# Varying a nanobody against a bacterial YdhG-like protein

The starting design is a nanobody that sits across a helix of its target, a bacterial YdhG-like domain-containing protein. All structures and changes in binding described here are computed, and none has been checked by experiment.

Target sequence: MTRKPLPTVDDYLATLDHPLKAVVVELRTLLLAVDPAIGEEVKWNAPSFFTGEHFATMQLRNPKLVQLILHLGARKQVLPKSAIPDPAGLLKWLGEDRAVVGFEGLADLRAKAPALQEIVRHWIAHVGVAPG

Starting nanobody: EVQLLESGGGLVQPGGSLRLSCAASGFTSNDLLLSWVRQAPGKGPEWVSGIIVESGYGYYADSVKGRFTISRDNSKNTLYLQMNSLRAEDTAVYYCARTTAGSDGNSKHYRGQGTLVTVSS

Modelled complex:
């Protein structure tokens, strides 16, 4: 059985049936705005973001929540938590290589957005650096 | 080809105001975010403010919240930054920027030539 061709993120969003779709759309924009090196594609059946390696992927299974999973792609590496400033405590760390943040609505996303963008800026500095 | 042209910069005393304008050749349905970015002498770029095209909602860096207001006029293809209560640390070249969705999956970022704001007594 062949899977359908993967849509662009625009195509995915056009047909997305999620109660928090407005959050998904604005979150996408906020992530792309952090750095011109950030690209997007549909991966793991959700919008996913990369600078070379994928570093952030949305989880949209819960209709009451938009989750963003921050990760290190396929590389086996350790990201010290001290390298990622999170004074507001947005991240729930899942071990040493993954963190999750959730958004329950537009007001929630907008309150978290400046801190999220700062977290992502630091995150991609670690993931996007080629091993020297 | 996208063209962005900033204007409205100049010399102003601390506490003063300026309004920056950014004329565009045309904003499109692929535009996601229209932004102002600044770069002080000898420093890296600093994001200042952005307006989400779809919702019209404005975001601000903490350093400018309550002092700066982003807006746009779709009929004139113009983005604005109203800057009040200016401080010496606001001295920078200010760039208008746009972020678009690329059909190839890569975002595209464009900025103009910039306009200089100098805040000095």
């Amino acid at each position: 059985m062949t899977r359908k061709p993967l849509p662009t993120v625009d195509d995915y969003l056009a047909t997305l049936d999620h109660p928090l779709k407005a959050v998904v759309v604005e979150l996408r924009t906020l992530l792309l705005a952090v750095d011109p090196a950030i690209g997007e594609e549909v991966k793991w059946n959700a919008p996913s973001f990369f600078t070379g390696e994928h570093f952030a992927t949305m989880q949209l299974r819960n209709p009451k929540l938009v989750q963003l999973i921050l990760h290190l792609g396929a590389r086996k590496q350790v990201l010290p938590k001290s390298a990622i400033p999170d004074p507001a405590g947005l991240l729930k760390w899942l071990g040493e290589d993954r963190a999750v943040v959730g958004f329950e609505g537009l007001a929630d996303l907008r309150a978290k957005a400046p801190a999220l963008q700062e977290i992502v800026r630091h995150w991609i500095a670690h993931v996007g650096v080629a091993p020297g | 080809e996208v063209q962005l042209l900033e204007s409205g910069g100049g010399l102003v005393q601390p506490g003063g105001s300026l309004r920056l304008s950014c004329a565009a050749s045309g904003f499109t349905s692929n535009d996601l975010l229209l932004s102002w970015v600044r770069q002080a002498p000898g420093k890296g770029p600093e994001w200042v403010s952005g307006i989400i095209v779809e919702s019209g909602y404005g975001y601000y860096a903490d350093s400018v919240k309550g002092r700066f207001t982003i807006s746009r006029d779709n009929s004139k293809n113009t983005l604005y930054l109203q800057m009040n209560s200016l401080r010496a640390e606001d001295t920078a070249v200010y760039y208008c920027a746009r972020t678009t969705a690329g059909s190839d999956g890569n975002s595209k970022h464009y900025r103009g030539q910039g306009t200089l704001v100098t805040v000095s007594s």

Numbering runs sequentially along each chain, without an antibody scheme. The binder's CDR1 loop rests on target Thr29. CDR2 hydrogen-bonds to target Glu26 on the same helix and reaches Arg110 and Ala113 on another. CDR3 hydrogen-bonds to the target backbone at Leu32, Ile38 and Glu40. Each round alters the reference, meaning the best design so far, and is judged against it. Substitutions always refer to the binder.

What does L32S do in round 1, putting a small polar serine where a CDR1 leucine rests on target Thr29?

Prediction: The modelled interaction gets weaker. Serine only grazes Thr29 and the nanobody shifts. Binder Trp47 meets target Gln117, but Ser55 and Gly105 lose their hydrogen bonds to target Glu26 and Glu40. The leucine may help seat the whole binder.

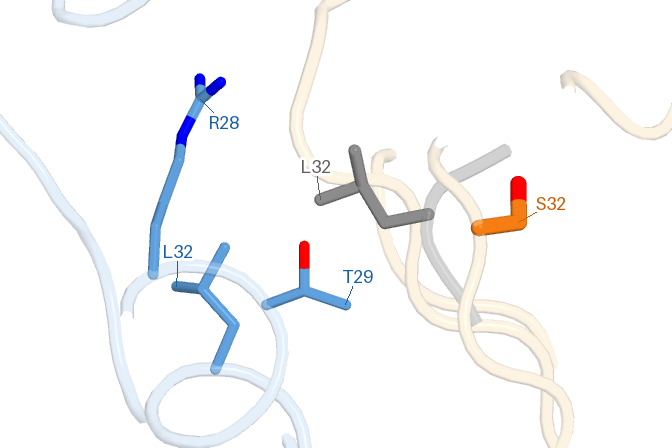
L32S beside target Arg28, Thr29 and Leu32, with the old side chain gray, the new one orange and target residues blue. These views use one predicted model apiece and draw its polar contacts as dashes; a bond that most other predictions lack is treated as absent in the text.

Round 2 tries L32F+E54L. How does the design fare with a ring at that Thr29 contact, and leucine replacing a CDR2 glutamate that brushes target Val25?

Prediction: It is far less likely to bind, by the model, which cannot place it reliably. The ring may be too bulky, but either substitution could be responsible.

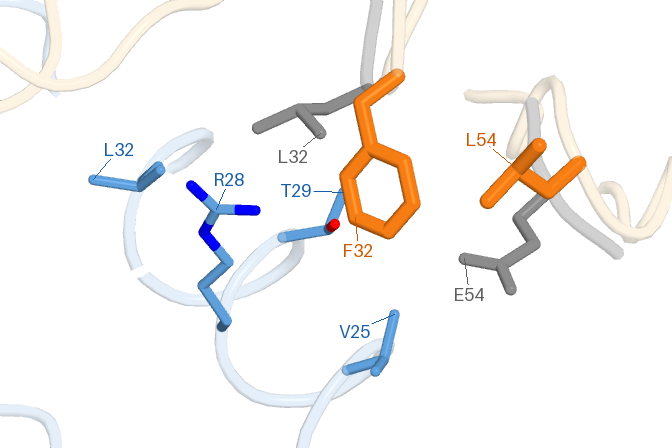
L32F+E54L laid onto the earlier pose, near target Val25, Arg28 and Thr29.

Binder Tyr59 in CDR2 hydrogen-bonds to target Glu26 and lies against Leu30, Arg110 and Ala113. What happens with Y59W in round 3?

Prediction: The modelled interaction gets much weaker, and no dependable pose emerges. Tryptophan is larger and lacks the hydroxyl, so it probably cannot match tyrosine's fit or its bond.

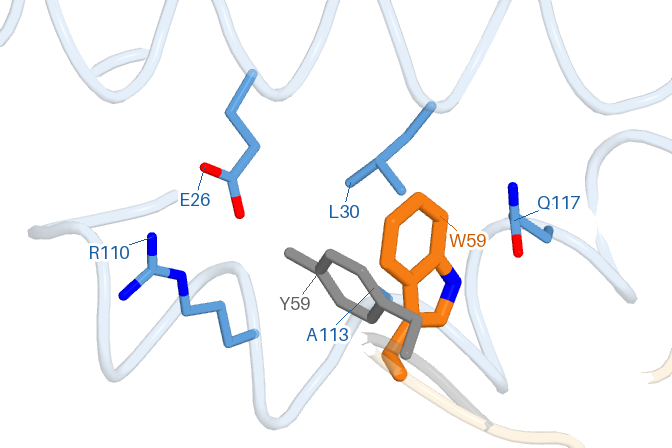
Y59W laid onto the earlier pose, among target Glu26, Leu30, Arg110 and Ala113.

In CDR3, His109 bonds to the backbone of target Leu32 and touches Ala33 and Pro36. How does the negative charge of H109D play out in round 4?

Prediction: Modelled binding is about the same, and the reference stays. Aspartate keeps only the Pro36 contact, and the binder shifts, losing the Ser55 and Gly105 hydrogen bonds. New contacts may compensate: binder Thr99 meets target Leu32, and the Gly102 backbone bonds to target Glu40.

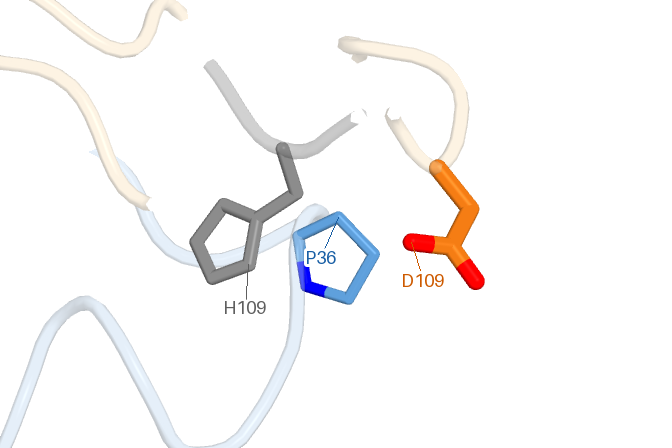
H109D beside target Pro36, with the old binder laid onto the new pose.

Round 5 returns to the CDR1 leucine of round 1. What does L32W, the largest side chain, do against target Thr29?

Prediction: Binding becomes far less likely, by the model, with no trustworthy placement. Since serine also fared worse, this position seems to prefer a medium-sized hydrophobic residue.

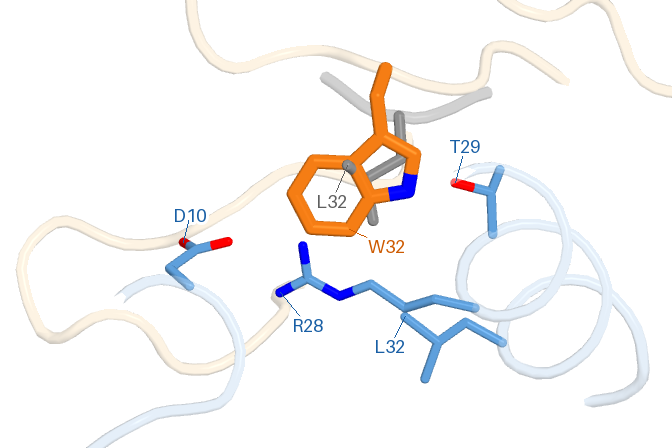
L32W near target Asp10, Arg28, Thr29 and Leu32.

Ser55 in CDR2 hydrogen-bonds to target Glu26. Histidine can also donate such a bond, so what comes of S55H in round 6?

Prediction: The modelled interaction weakens sharply, leaving the pose uncertain. A ring probably cannot make the bond within the space that serine occupies.

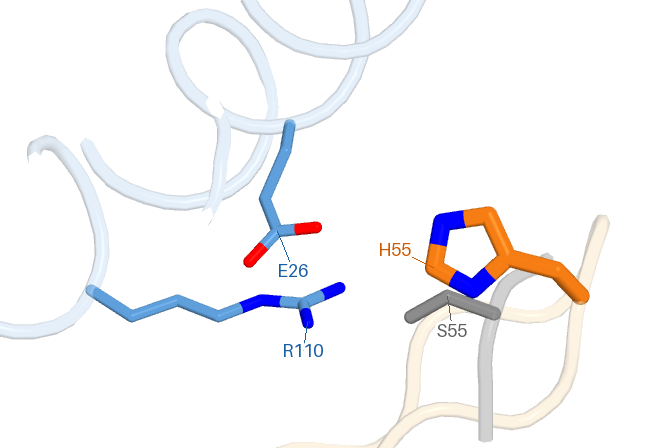
S55H with target Glu26 and Arg110.

What about Y59V in round 7, which puts a short branched residue where tyrosine spans target Glu26, Leu30, Arg110 and Ala113?

Prediction: By the model, this variant is much less likely to bind and has no reliable pose. Valine lacks both reach and a hydroxyl. Together with tryptophan, it suggests that hydrophobicity alone is not enough here.

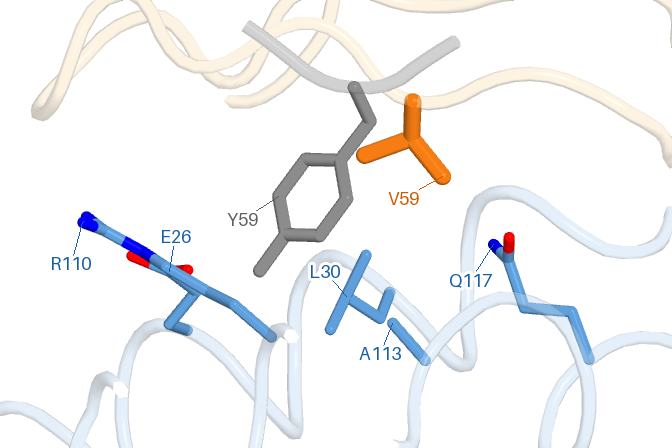
Y59V among target Glu26, Leu30, Arg110 and Ala113.

Round 8 makes H109Y. How does a longer aromatic residue do in place of the histidine against target Leu32, Ala33 and Pro36?

Prediction: The modelled interaction is far weaker, with no convincing complex. The smaller aspartate was tolerated, so limited room at the end of the target helix is a plausible cause.

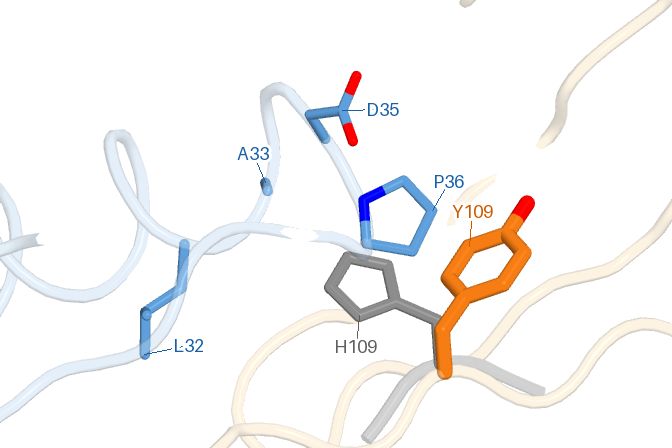
H109Y laid onto the earlier pose, by target Leu32, Ala33, Asp35 and Pro36.

Leu33 in CDR1 touches target Thr29, while Ser107 in CDR3 lies on target Leu32 and bonds to the Ile38 backbone. What does L33Y+S107Y do in round 9?

Prediction: The pair makes binding far less likely, by the model, and the pose is unresolved. Tyrosine at 107 could crowd a close approach to the target backbone, though this round cannot separate the substitutions.

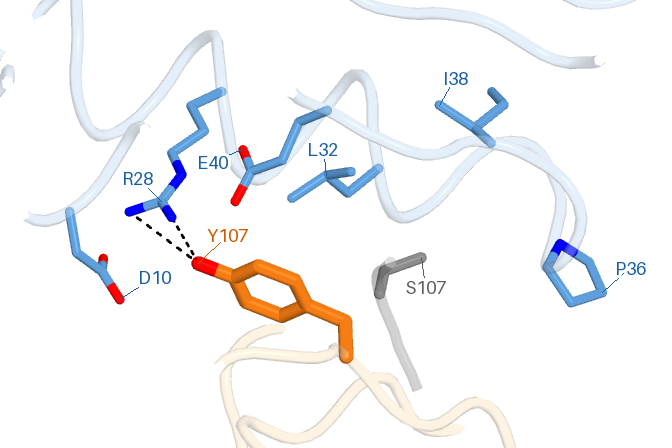
S107Y near target Leu32, Pro36, Ile38 and Glu40.

In round 10, what follows from L33Q, which trades that leucine on target Thr29 for a polar amide?

Prediction: The modelled interaction gets weaker. Glutamine only skims target Thr29, Leu30 and Ala33, and binder Ser55 loses its bond to target Glu26. This largely nonpolar patch probably offers an amide little.

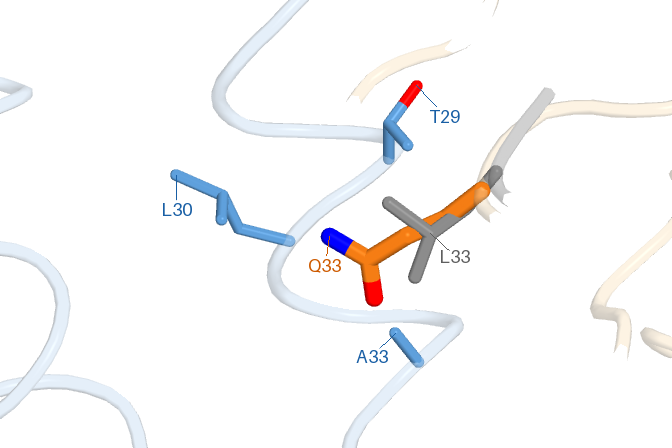
L33Q facing target Thr29, Leu30 and Ala33.

Round 11 combines L32G+S55F. What if one side chain on target Thr29 is removed, and the serine bonded to target Glu26 becomes phenylalanine?

Prediction: The model finds binding much less likely and settles on no clear pose. Lost packing and added bulk could both contribute, in line with earlier results at these positions.

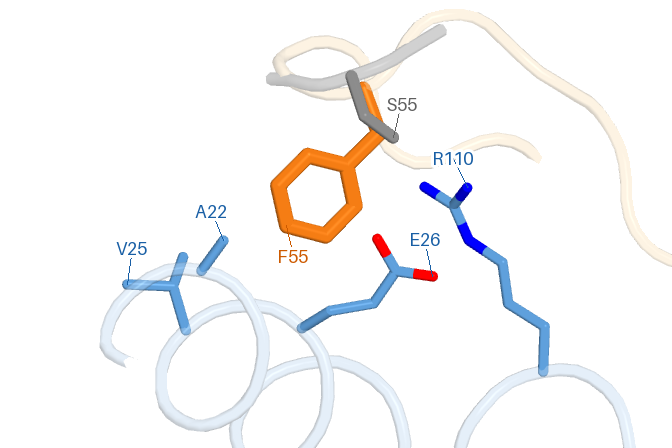
S55F laid onto the earlier pose, near target Ala22, Val25, Glu26 and Arg110.

Round 12 makes L33Y+T99V. How does tyrosine at the target Thr29 contact combine with valine in place of a CDR3 threonine that grazes target Leu32?

Prediction: The modelled interaction gets much stronger, and this becomes the reference, with both substitutions carried forward. Tyr33 covers target Thr29 and Ala33, while Val99 lightly touches target Leu32 and Ala33. Binder Ile52 gains contact with target Leu30, although binder Leu32 and Tyr59 stop packing against Thr29 and Glu26, respectively.

Better coverage of the nonpolar helix face may explain the gain, but neither substitution can be credited alone. The result also points toward S107Y as the trouble in round 9.

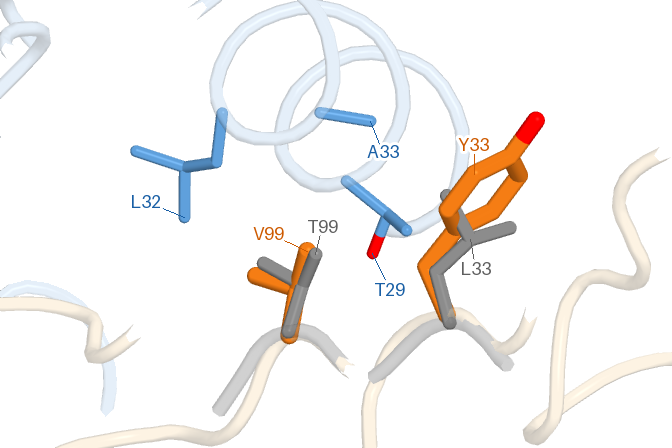
L33Y+T99V against target Thr29, Leu32 and Ala33.

Binder Ser55 now bonds to target Glu26 and Arg110, and Tyr59 still bonds to Glu26 while touching Leu30, Arg110 and Ala113. What does S55W+Y59I do in round 13?

Prediction: It is far less likely to bind, by the model, and cannot be placed with confidence. Both hydroxyls that served Glu26 are gone, which probably undermines the hold of CDR2.

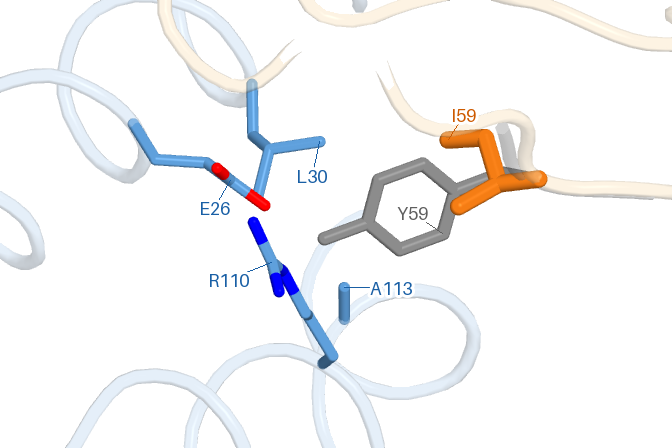
Y59I laid onto the earlier pose, among target Glu26, Leu30, Arg110 and Ala113.

Round 14 tries S55Y+A101K. What happens when the same serine becomes tyrosine, and a CDR3 alanine just reaching target Asp10 and Arg28 becomes lysine?

Prediction: The modelled interaction gets far weaker. Tyr55 lies against target Ala22, Val25 and Glu26, and Lys101 meets target Asp10. These contacts may not repay the loss of serine's hydrogen bonds, though the lysine's own effect is unknown.

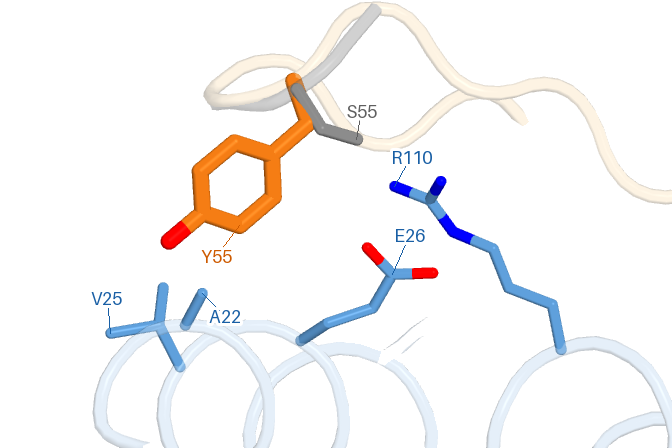
S55Y near target Ala22, Val25, Glu26 and Arg110.

Asn106 in CDR3 makes only glancing contact with target Gly39 and Phe50. How does N106R fare in round 15?

Prediction: The design is more likely to bind, by the model, and Arg106 joins the reference. It rests against Phe50, probably because arginine's long chain and flat, charged tip suit an aromatic ring that asparagine hardly reaches.

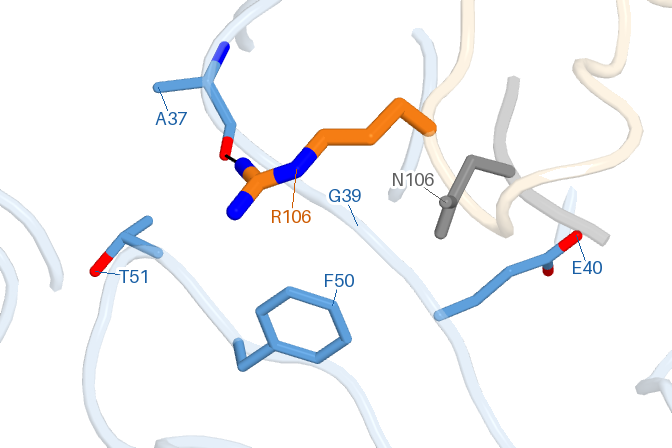
N106R beside target Gly39, Glu40 and Phe50.

Binder Tyr33 covers target Thr29 and Ala33, while His109 bonds to the target Leu32 backbone and touches Ala33, Asp35 and Pro36. What does Y33F+H109Q do in round 16?

Prediction: The modelled interaction becomes much weaker. Phe33 keeps the same partners, Gln109 retains only Pro36, and binder Ser107 gains a backbone-to-backbone bond with target Ile38. Losing histidine's contacts may matter, but aspartate shed similar ones without penalty, so the contacts do not fully explain this result.

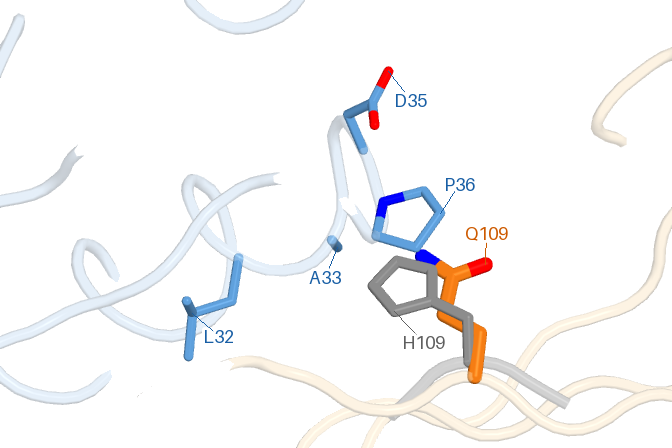
H109Q by target Leu32, Ala33, Asp35 and Pro36.

The best design of the series is L33Y+T99V+N106R. It has a confidently predicted interface and is far more likely to bind than the start, by the model.

Final sequence: EVQLLESGGGLVQPGGSLRLSCAASGFTSNDLYLSWVRQAPGKGPEWVSGIIVESGYGYYADSVKGRFTISRDNSKNTLYLQMNSLRAEDTAVYYCARVTAGSDGRSKHYRGQGTLVTVSS

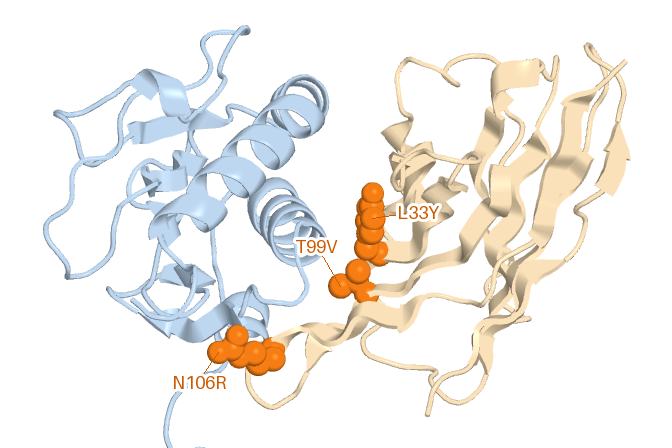
The whole final complex, with the target pale blue, the binder pale orange and side chains that differ from the start as orange spheres.

The predictions favor a binder that covers the target helix around Thr29 and Ala33 with aromatic and nonpolar side chains, here Tyr33 and Val99 together, flanked by binder Leu32 and Ile52. In CDR2 they favor hydroxyls directed at target Glu26, from a small serine at 55 and a tyrosine at 59. In CDR3 they favor Gly105 bonded to the target backbone, compact Ser107 against target Leu32, and a long arginine at 106 reaching target Phe50. Histidine suits position 109, though aspartate does about as well in the starting design.

The predictions argue against rings at binder position 55, replacing Tyr59, very small or aromatic residues at 32, glutamine at 33, and tyrosine at 109 or, probably, 107.